The target is an (S)-ureidoglycine aminohydrolase cupin domain-containing protein, possibly just one domain of it. Its site lies mostly on strands, and the binder is a nanobody.

Target sequence: MAGAVEERLGIKIERNPSEARLSELGIRSWPTWGCEVSEFPWTYSGTETCYLIRGKVKVTPAGETDSVEFGAGDLVIFPDGMSCTWKVSEAVHKHYRFD

Starting nanobody: EVQLVESGGGLVQAGGSLRLFCAASGFTISDYNMAWLRQAPGKRREWVAYISKPGAYAIADSVRDRFTISRDNAKNTVSLQMNSLKPEDTAIYFCAATTRSNLYLNDPDGYFEHWGQGTQVTVSS

Structure prediction before any mutation:
């Protein structure tokens, strides 16, 4: 069960969860994904939970002018069906899981 | 042997629709990120749509709101629904696959591991 989770623009973030928390979730056994410094559109098909090992990202949901920023050590949940733009300022390496 | 085969191309009038299919054999697309790319005469090959292994996707700005990518892992196929076609959509459309765990669309020729032969789409005015 997740602890206190901030939510902004539909995106949930748990900042720097403990190693015990990560172990309980099994995060380090999840598949990995990455990308270089870049900017790209993205649409989620299914809810994605991801944990950033490395990176710095601003995500702007479609129709919004504000962004949600997250990076290394953050556990982030993106809702099913969200369209957004990823702006990657530091190369990303993350574990992810879809539900 | 590994193969991607596109189908569904053809001649269509502006404003019309086409659905392209890409059938994979020799490998299971569930292990791959998939994409559609296109090359118009005298132009560089450019990405059109990308769909990750779990199904998250990106559509290029030039065709946003008109094109949709989907994958059917059970049938080992990827499709591209193209609506509201314009003459500038005329191109050879390629299906492509990669196992790379990082997104990189700026140089697709070096990024994608498997390519189809392409299917021609011609949009007349």
């Amino acid at each position: 069960m997740a602890g206190a989770v901030e939510e902004r623009l539909g995106i949930k973030i748990e900042r720097n969860p403990s190693e015990a928390r990560l172990s309980e979730l099994g995060i380090r056994s999840w598949p990995t994904w990455g990308c270089e410094v870049s900017e790209f559109p993205w649409t989620y098909s299914g809810t994605e939970t991801c944990y950033l090992i490395r990176g710095k990202v601003k995500v702007t949901p479609a129709g919004e002018t504000d962004s949600v920023e997250f990076g290394a050590g953050d556990l982030v949940i993106f809702p099913d069906g969200m369209s957004c733009t990823w702006k990657v300022s530091e190369a990303v390496h993350k574990h992810y899981r879809f539900d | 042997e590994v193969q991607l085969v596109e189908s569904g191309g053809g001649l269509v009038q502006a404003g019309g629709s086409l659905r392209l299919f890409c059938a994979a054999s020799g490998f299971t697309i569930s292990d791959y990120n998939m994409a559609w790319l296109r090359q118009a005469p005298g132009k560089r090959r450019e990405w059109v749509a990308y769909i990750s292994k779990p199904g998250a996707y990106a559509i290029a700005d030039s065709v946003r709101d008109r094109f949709t990518i989907s994958r059917d892992n059970a049938k080992n196929t990827v499709s591209l629904q193209m609506n509201s076609l314009k003459p500038e959509d005329t191109a050879i459309y390629f299906c492509a696959a990669t196992t790379r765990s990082n997104l990189y669309l700026n140089d697709p020729d070096g990024y994608f591991e498997h390519w189809g032969q392409g299917t021609q789409v011609t949009v007349s005015s």

The site comprises target strand residues Thr32 to Cys35, Phe40 to Tyr44 and Phe98, plus loop residues Glu36 and Ser45. Numbering is sequential along each chain, not by an antibody scheme. All structures and outcomes here are computed predictions about the interface, not measurements. Each step mutates the reference, meaning the best nanobody so far, and residues belong to the nanobody unless marked as the target's.

Q: Pro54 rests on target Phe98 and Gly55 grazes target Ser45, both from CDR2. Leu103, in CDR3, lies against target Trp33 and Phe40 and shares a backbone hydrogen bond with target Gly34. How do p.Pro54Tyr, p.Gly55Asn and p.Leu103Tyr look together?

A: Poor; predicted binding deteriorates sharply, and no reliable pose emerges. Three larger side chains may crowd the interface, but none can be blamed individually.

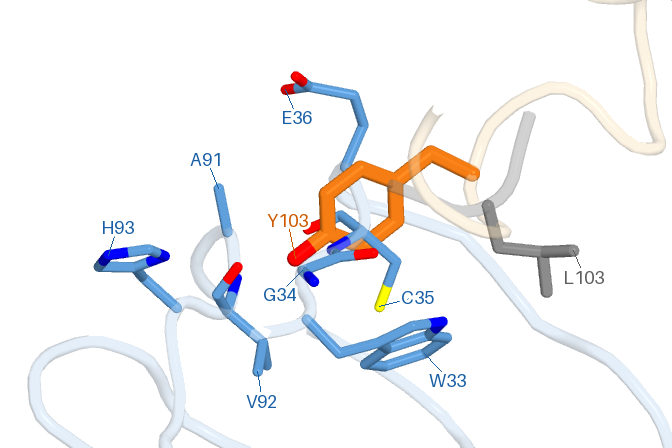
p.Leu103Tyr laid onto the reference pose, with the old side chain gray, the new one orange, and target Trp33 to Glu36 and Ala91 to His93 blue. Dashes in these pictures mark polar contacts in a single prediction; the text goes by what most predictions agree on, which may be fewer bonds.

Q: Tyr50, in CDR2, leans on target Trp42. Should I worry about p.Tyr50Arg?

A: Yes, binding is predicted to worsen greatly. The nanobody cannot be placed with confidence, perhaps because a flexible, charged chain is a poor substitute for a ring against tryptophan.

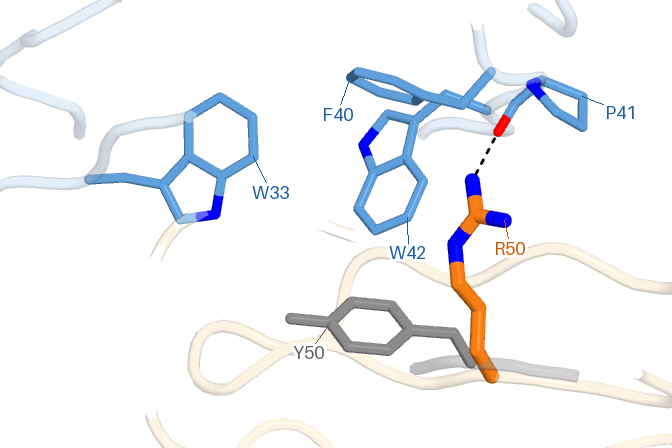
p.Tyr50Arg near target Trp33, Phe40, Pro41 and Trp42.

Q: Ser101, in CDR3, hydrogen-bonds to target Gly34, backbone to backbone. What is the impact of p.Ser101Asp?

A: Predicted binding strength increases, and this variant becomes the reference. Aspartate makes the same backbone bond, so the contacts do not explain the gain.

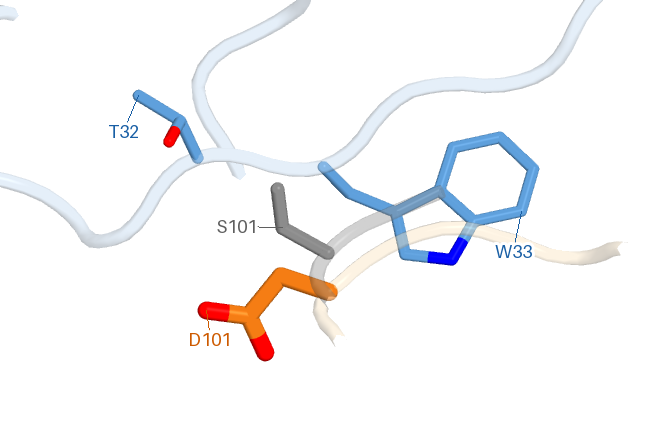
p.Ser101Asp beside target Thr32 and Trp33.

Q: Gly55 skims target Ser45, while Asp101 bonds to target Gly34 and its CDR3 neighbour Asn102 rests against that glycine. How do p.Gly55Asp, p.Asp101Val and p.Asn102Gln look together?

A: Poor; modelled binding falls steeply, with no dependable pose. Changing two adjacent CDR3 residues might disturb the backbone pairing, though the new charge at 55 could also be responsible.

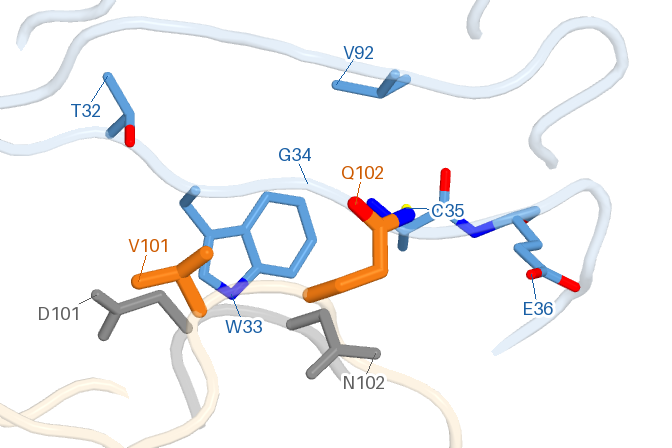
p.Asn102Gln and p.Asp101Val with target Thr32 to Glu36 and Val92.

Q: Asn102 touches only target Gly34. Is p.Asn102Tyr cause for concern?

A: No, it is expected to enhance binding, and it joins the reference. Tyrosine spreads across target Gly34, Cys35 and Glu36 and hydrogen-bonds to the backbone of that glutamate. The broader contact probably accounts for the gain.

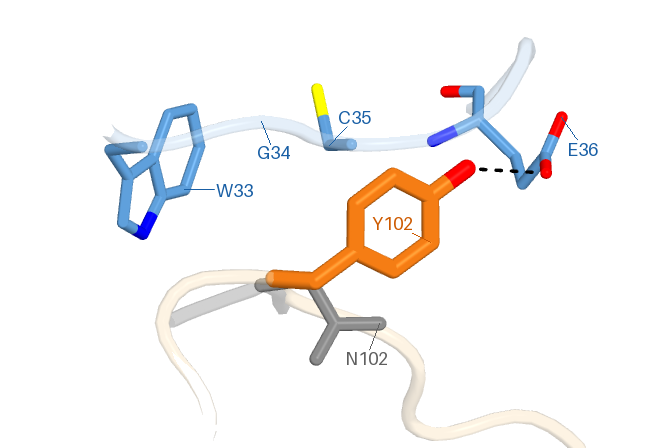
p.Asn102Tyr alongside target Trp33 to Glu36.

Q: Ala56, in CDR2, now touches target Trp42 and Phe98. What does p.Ala56Thr do to binding?

A: Computed binding strength is about the same, so the reference stands. Threonine keeps target Trp42 and trades target Phe98 for Tyr44, while the nanobody's Ser52 loses touch with that tryptophan. Gains and losses may cancel.

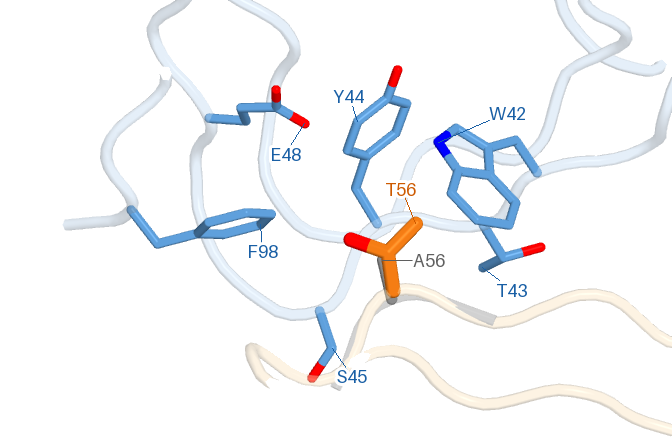
p.Ala56Thr among target Trp42 to Ser45, Glu48 and Phe98.

Q: Leu103 sits against target Trp33 and Phe40 and bonds to target Gly34. How does p.Leu103Tyr look alone?

A: Poor; predicted binding deteriorates. Tyrosine retains those contacts and also reaches target Trp42, so more contact need not mean a better fit. A rigid ring may suit this aromatic patch less well than leucine does.

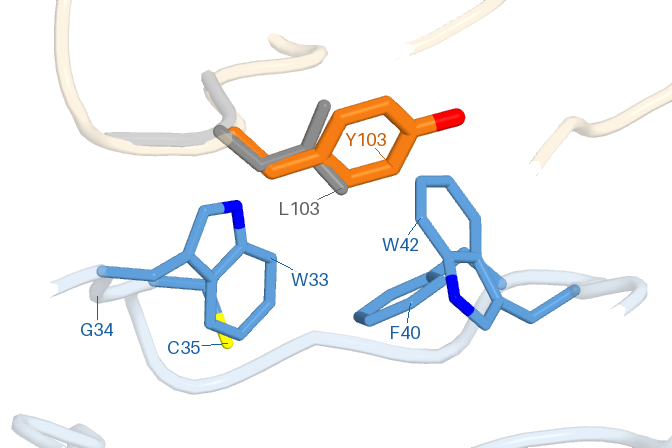
p.Leu103Tyr with target Trp33, Phe40 and Trp42.

Q: Starting from the same Leu103 contacts, should I be wary of p.Leu103Phe?

A: Yes, binding is predicted to worsen. Phenylalanine makes the same contacts as tyrosine without a hydroxyl, which suggests that the ring's bulk or shape is the trouble.

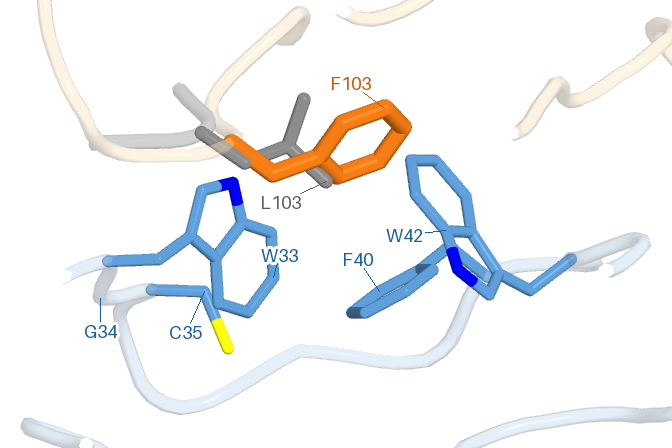
p.Leu103Phe with target Trp33, Phe40 and Trp42.

Q: Tyr57, in CDR2, lies against target Thr43, and their backbones share a hydrogen bond. What is the effect of p.Tyr57Ser?

A: Modelled binding strength decreases. The backbone bond survives but the packing is lost, probably because serine is too short to cover the threonine.

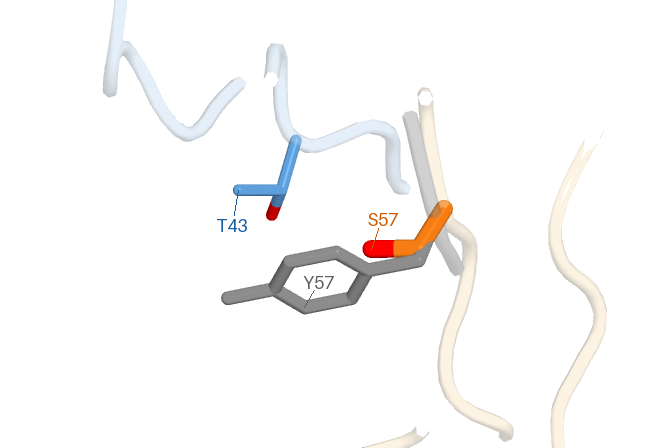
p.Tyr57Ser beside target Thr43.

Q: Ala58, in CDR2, nestles against target Pro41 and Trp42. How does p.Ala58Arg look for binding?

A: Poor; predicted binding is far weaker, and no convincing pose is found. A spot that suits a methyl group likely has no room for a long, charged chain.

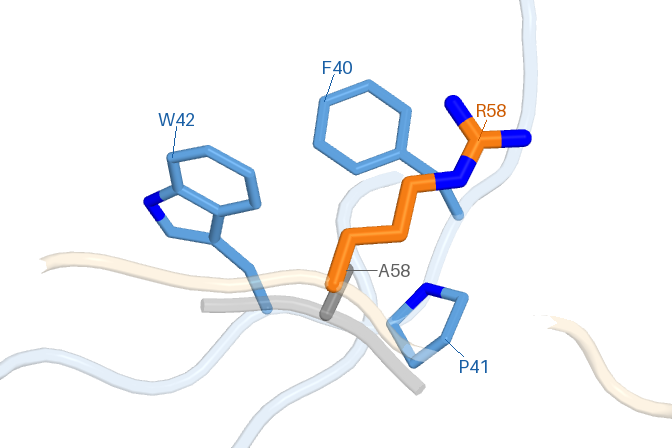
p.Ala58Arg near target Phe40, Pro41 and Trp42.

Q: Tyr102 covers target Gly34 to Glu36 and bonds to the glutamate's backbone. Should p.Tyr102Arg worry me?

A: Yes, binding is expected to weaken. Arginine still touches target Gly34 and Cys35, forms a salt bridge with target Glu36 and bonds to the backbone of target Val92. It also approaches target Arg54, where repulsion may outweigh those gains.

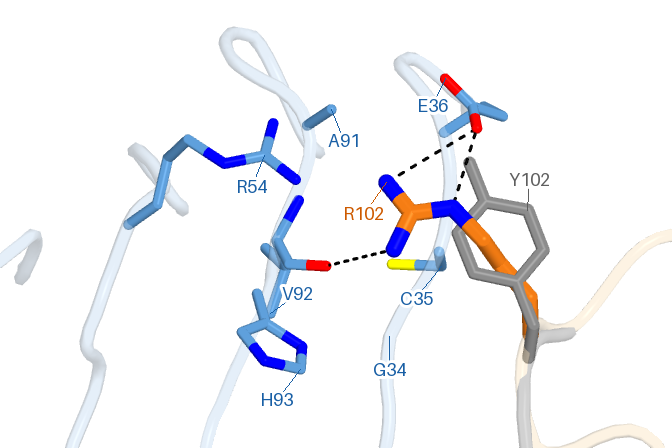
p.Tyr102Arg amid target Gly34 to Glu36, Arg54 and Val92.

Q: Asp101 pairs its backbone with target Gly34. What is the impact of p.Asp101Met?

A: Predicted binding strength decreases greatly. The backbone bond persists, leaving the loss unexplained by contacts, though a long, nonpolar chain may be ill suited here.

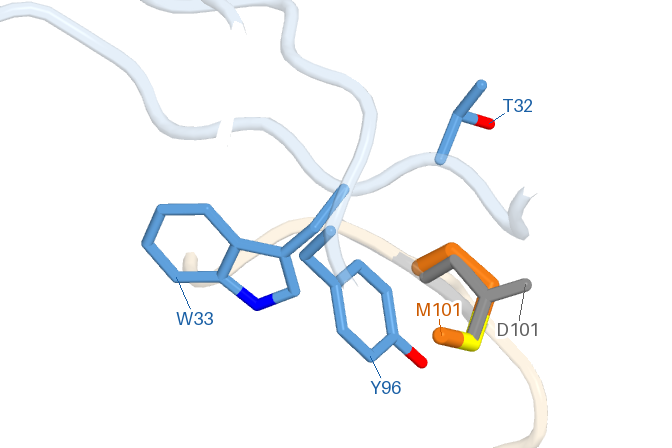
p.Asp101Met near target Thr32, Trp33 and Tyr96.

Q: Ala56 touches target Trp42 and Phe98, Tyr102 spans target Gly34 to Glu36, and Gly110, in CDR3, has no lasting target contact. How do p.Ala56Thr, p.Tyr102Asn and p.Gly110Gln look together?

A: Promising: predicted binding improves, and all three enter the reference. Thr56 meets target Trp42 and Tyr44, Asn102 only brushes target Trp33 and Gly34, and Gln110 finds no steady partner on the target. Leu103 gains contact with target Trp42 as Ser52 loses it. Threonine alone was neutral and tyrosine earlier beat asparagine, so the contacts offer no clear explanation, and no single mutation can take the credit.

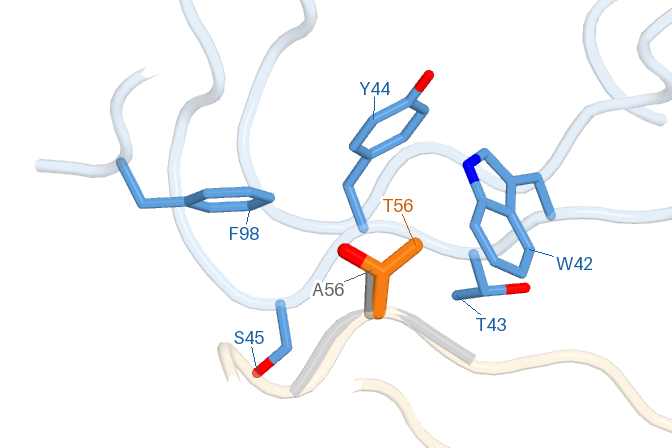
p.Ala56Thr among target Trp42 to Ser45 and Phe98.

Q: In this reference, Tyr57 still lies against target Thr43 and bonds to its backbone. Should I worry about p.Tyr57Ser here?

A: Yes, binding is predicted to worsen severely. Again only the backbone bond remains, supporting the idea that the ring's packing matters.

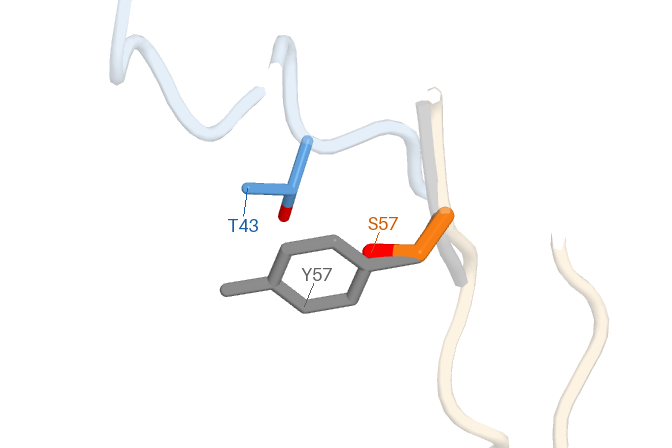
p.Tyr57Ser next to target Thr43.

Q: Thr56 touches target Trp42 and Tyr44, Tyr57 pairs with target Thr43, and Leu103 engages target Trp33, Gly34, Phe40 and Trp42. What is the combined effect of p.Thr56Met, p.Tyr57Gln and p.Leu103Tyr?

A: Computed binding strength drops sharply, with no trustworthy pose. Tyrosine at 103 and losing the ring at 57 were each unfavorable before, so both may contribute; methionine's part is unknown.

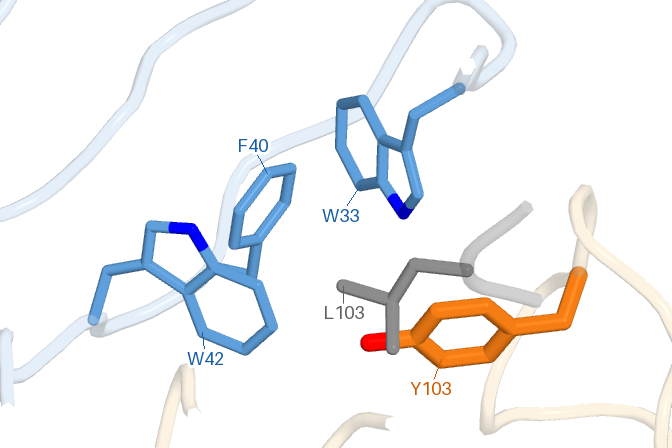
p.Leu103Tyr laid onto the reference pose, with target Trp33, Phe40 and Trp42.

Q: Asp101 still shares its backbone bond with target Gly34. How does p.Asp101Ser look?

A: Poor; predicted binding deteriorates greatly, although the bond holds. This agrees with aspartate's earlier advantage over serine, and again the contacts do not show why.

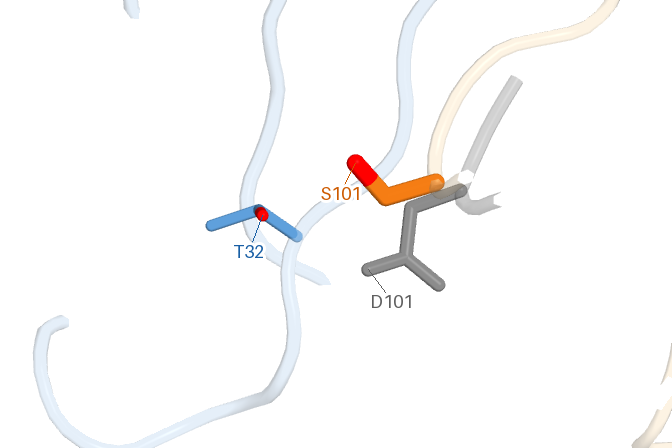
p.Asp101Ser beside target Thr32.

Q: Given that same bond between Asp101 and target Gly34, is p.Asp101Asn a concern?

A: No, it seems to leave predicted binding alone, and the reference keeps aspartate. Asparagine retains the backbone bond and adds a hydrogen bond to target Thr32. Since serine and methionine fare worse, the size and polar shape common to aspartate and asparagine probably matter more than charge.

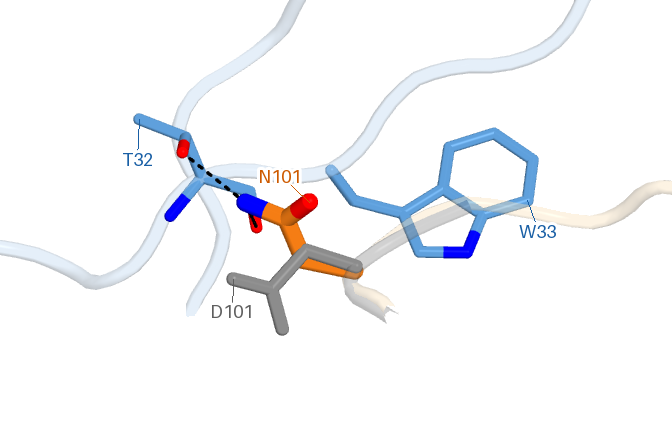
p.Asp101Asn beside target Thr32 and Trp33.

Q: Tyr57 meets target Thr43 through both packing and a backbone bond. What does p.Tyr57Lys do?

A: Modelled binding strength decreases steeply, and the pose becomes uncertain. Lysine has length but presumably cannot replace a flat ring.

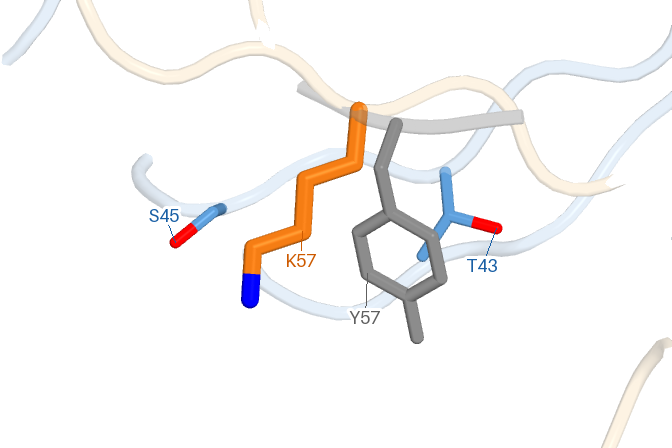
p.Tyr57Lys near target Thr43 and Ser45.

Q: Pro54 rests on target Phe98. How does p.Pro54Val look for binding?

A: Poor; binding is predicted to be far weaker. Valine still touches target Phe98, so the contacts do not explain the loss. Proline's constrained backbone may help shape CDR2.

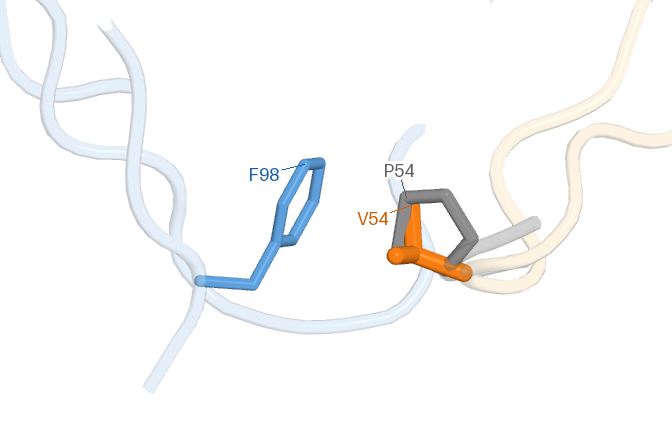
p.Pro54Val beside target Phe98.

The best design overall carries p.Ala56Thr, p.Ser101Asp and p.Gly110Gln, with position 102 back at asparagine. Its predicted binding is far better than the starting nanobody's, and its interface is modelled with moderate confidence.

Final nanobody: EVQLVESGGGLVQAGGSLRLFCAASGFTISDYNMAWLRQAPGKRREWVAYISKPGTYAIADSVRDRFTISRDNAKNTVSLQMNSLKPEDTAIYFCAATTRDNLYLNDPDQYFEHWGQGTQVTVSS

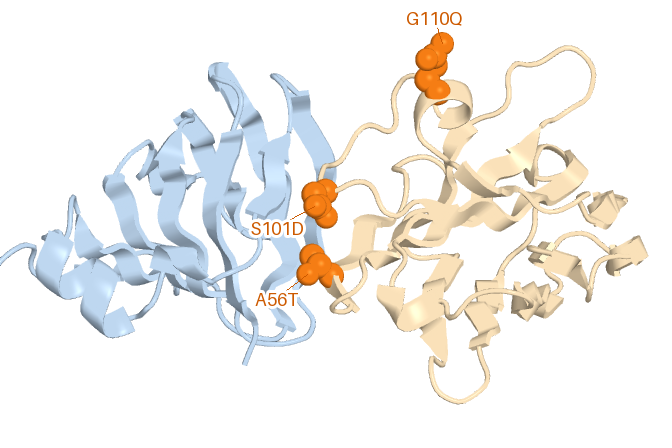
The whole final complex, with the target pale blue, the nanobody pale orange and side chains that differ from the start as orange spheres.

The predictions favor a binder that pairs with the target's backbone at two places, Tyr57 with target Thr43, and Asp101 and Leu103 with target Gly34, while covering the nearby aromatic rings. Tyr50, Thr56, Ala58 and Leu103 gather around target Trp42, framework Trp47 rests on target Pro41, and Pro54 meets target Phe98.

The favored side chains are tyrosine at 50 and 57, proline at 54, something small at 56 and 58, aspartate or asparagine at 101, and leucine at 103. Position 102 can take tyrosine or asparagine, depending on the accompanying residues. The predictions argue against arginine at 50, 58 or 102, valine at 54, serine or lysine at 57, serine or methionine at 101, and aromatic rings at 103, even where they add contacts.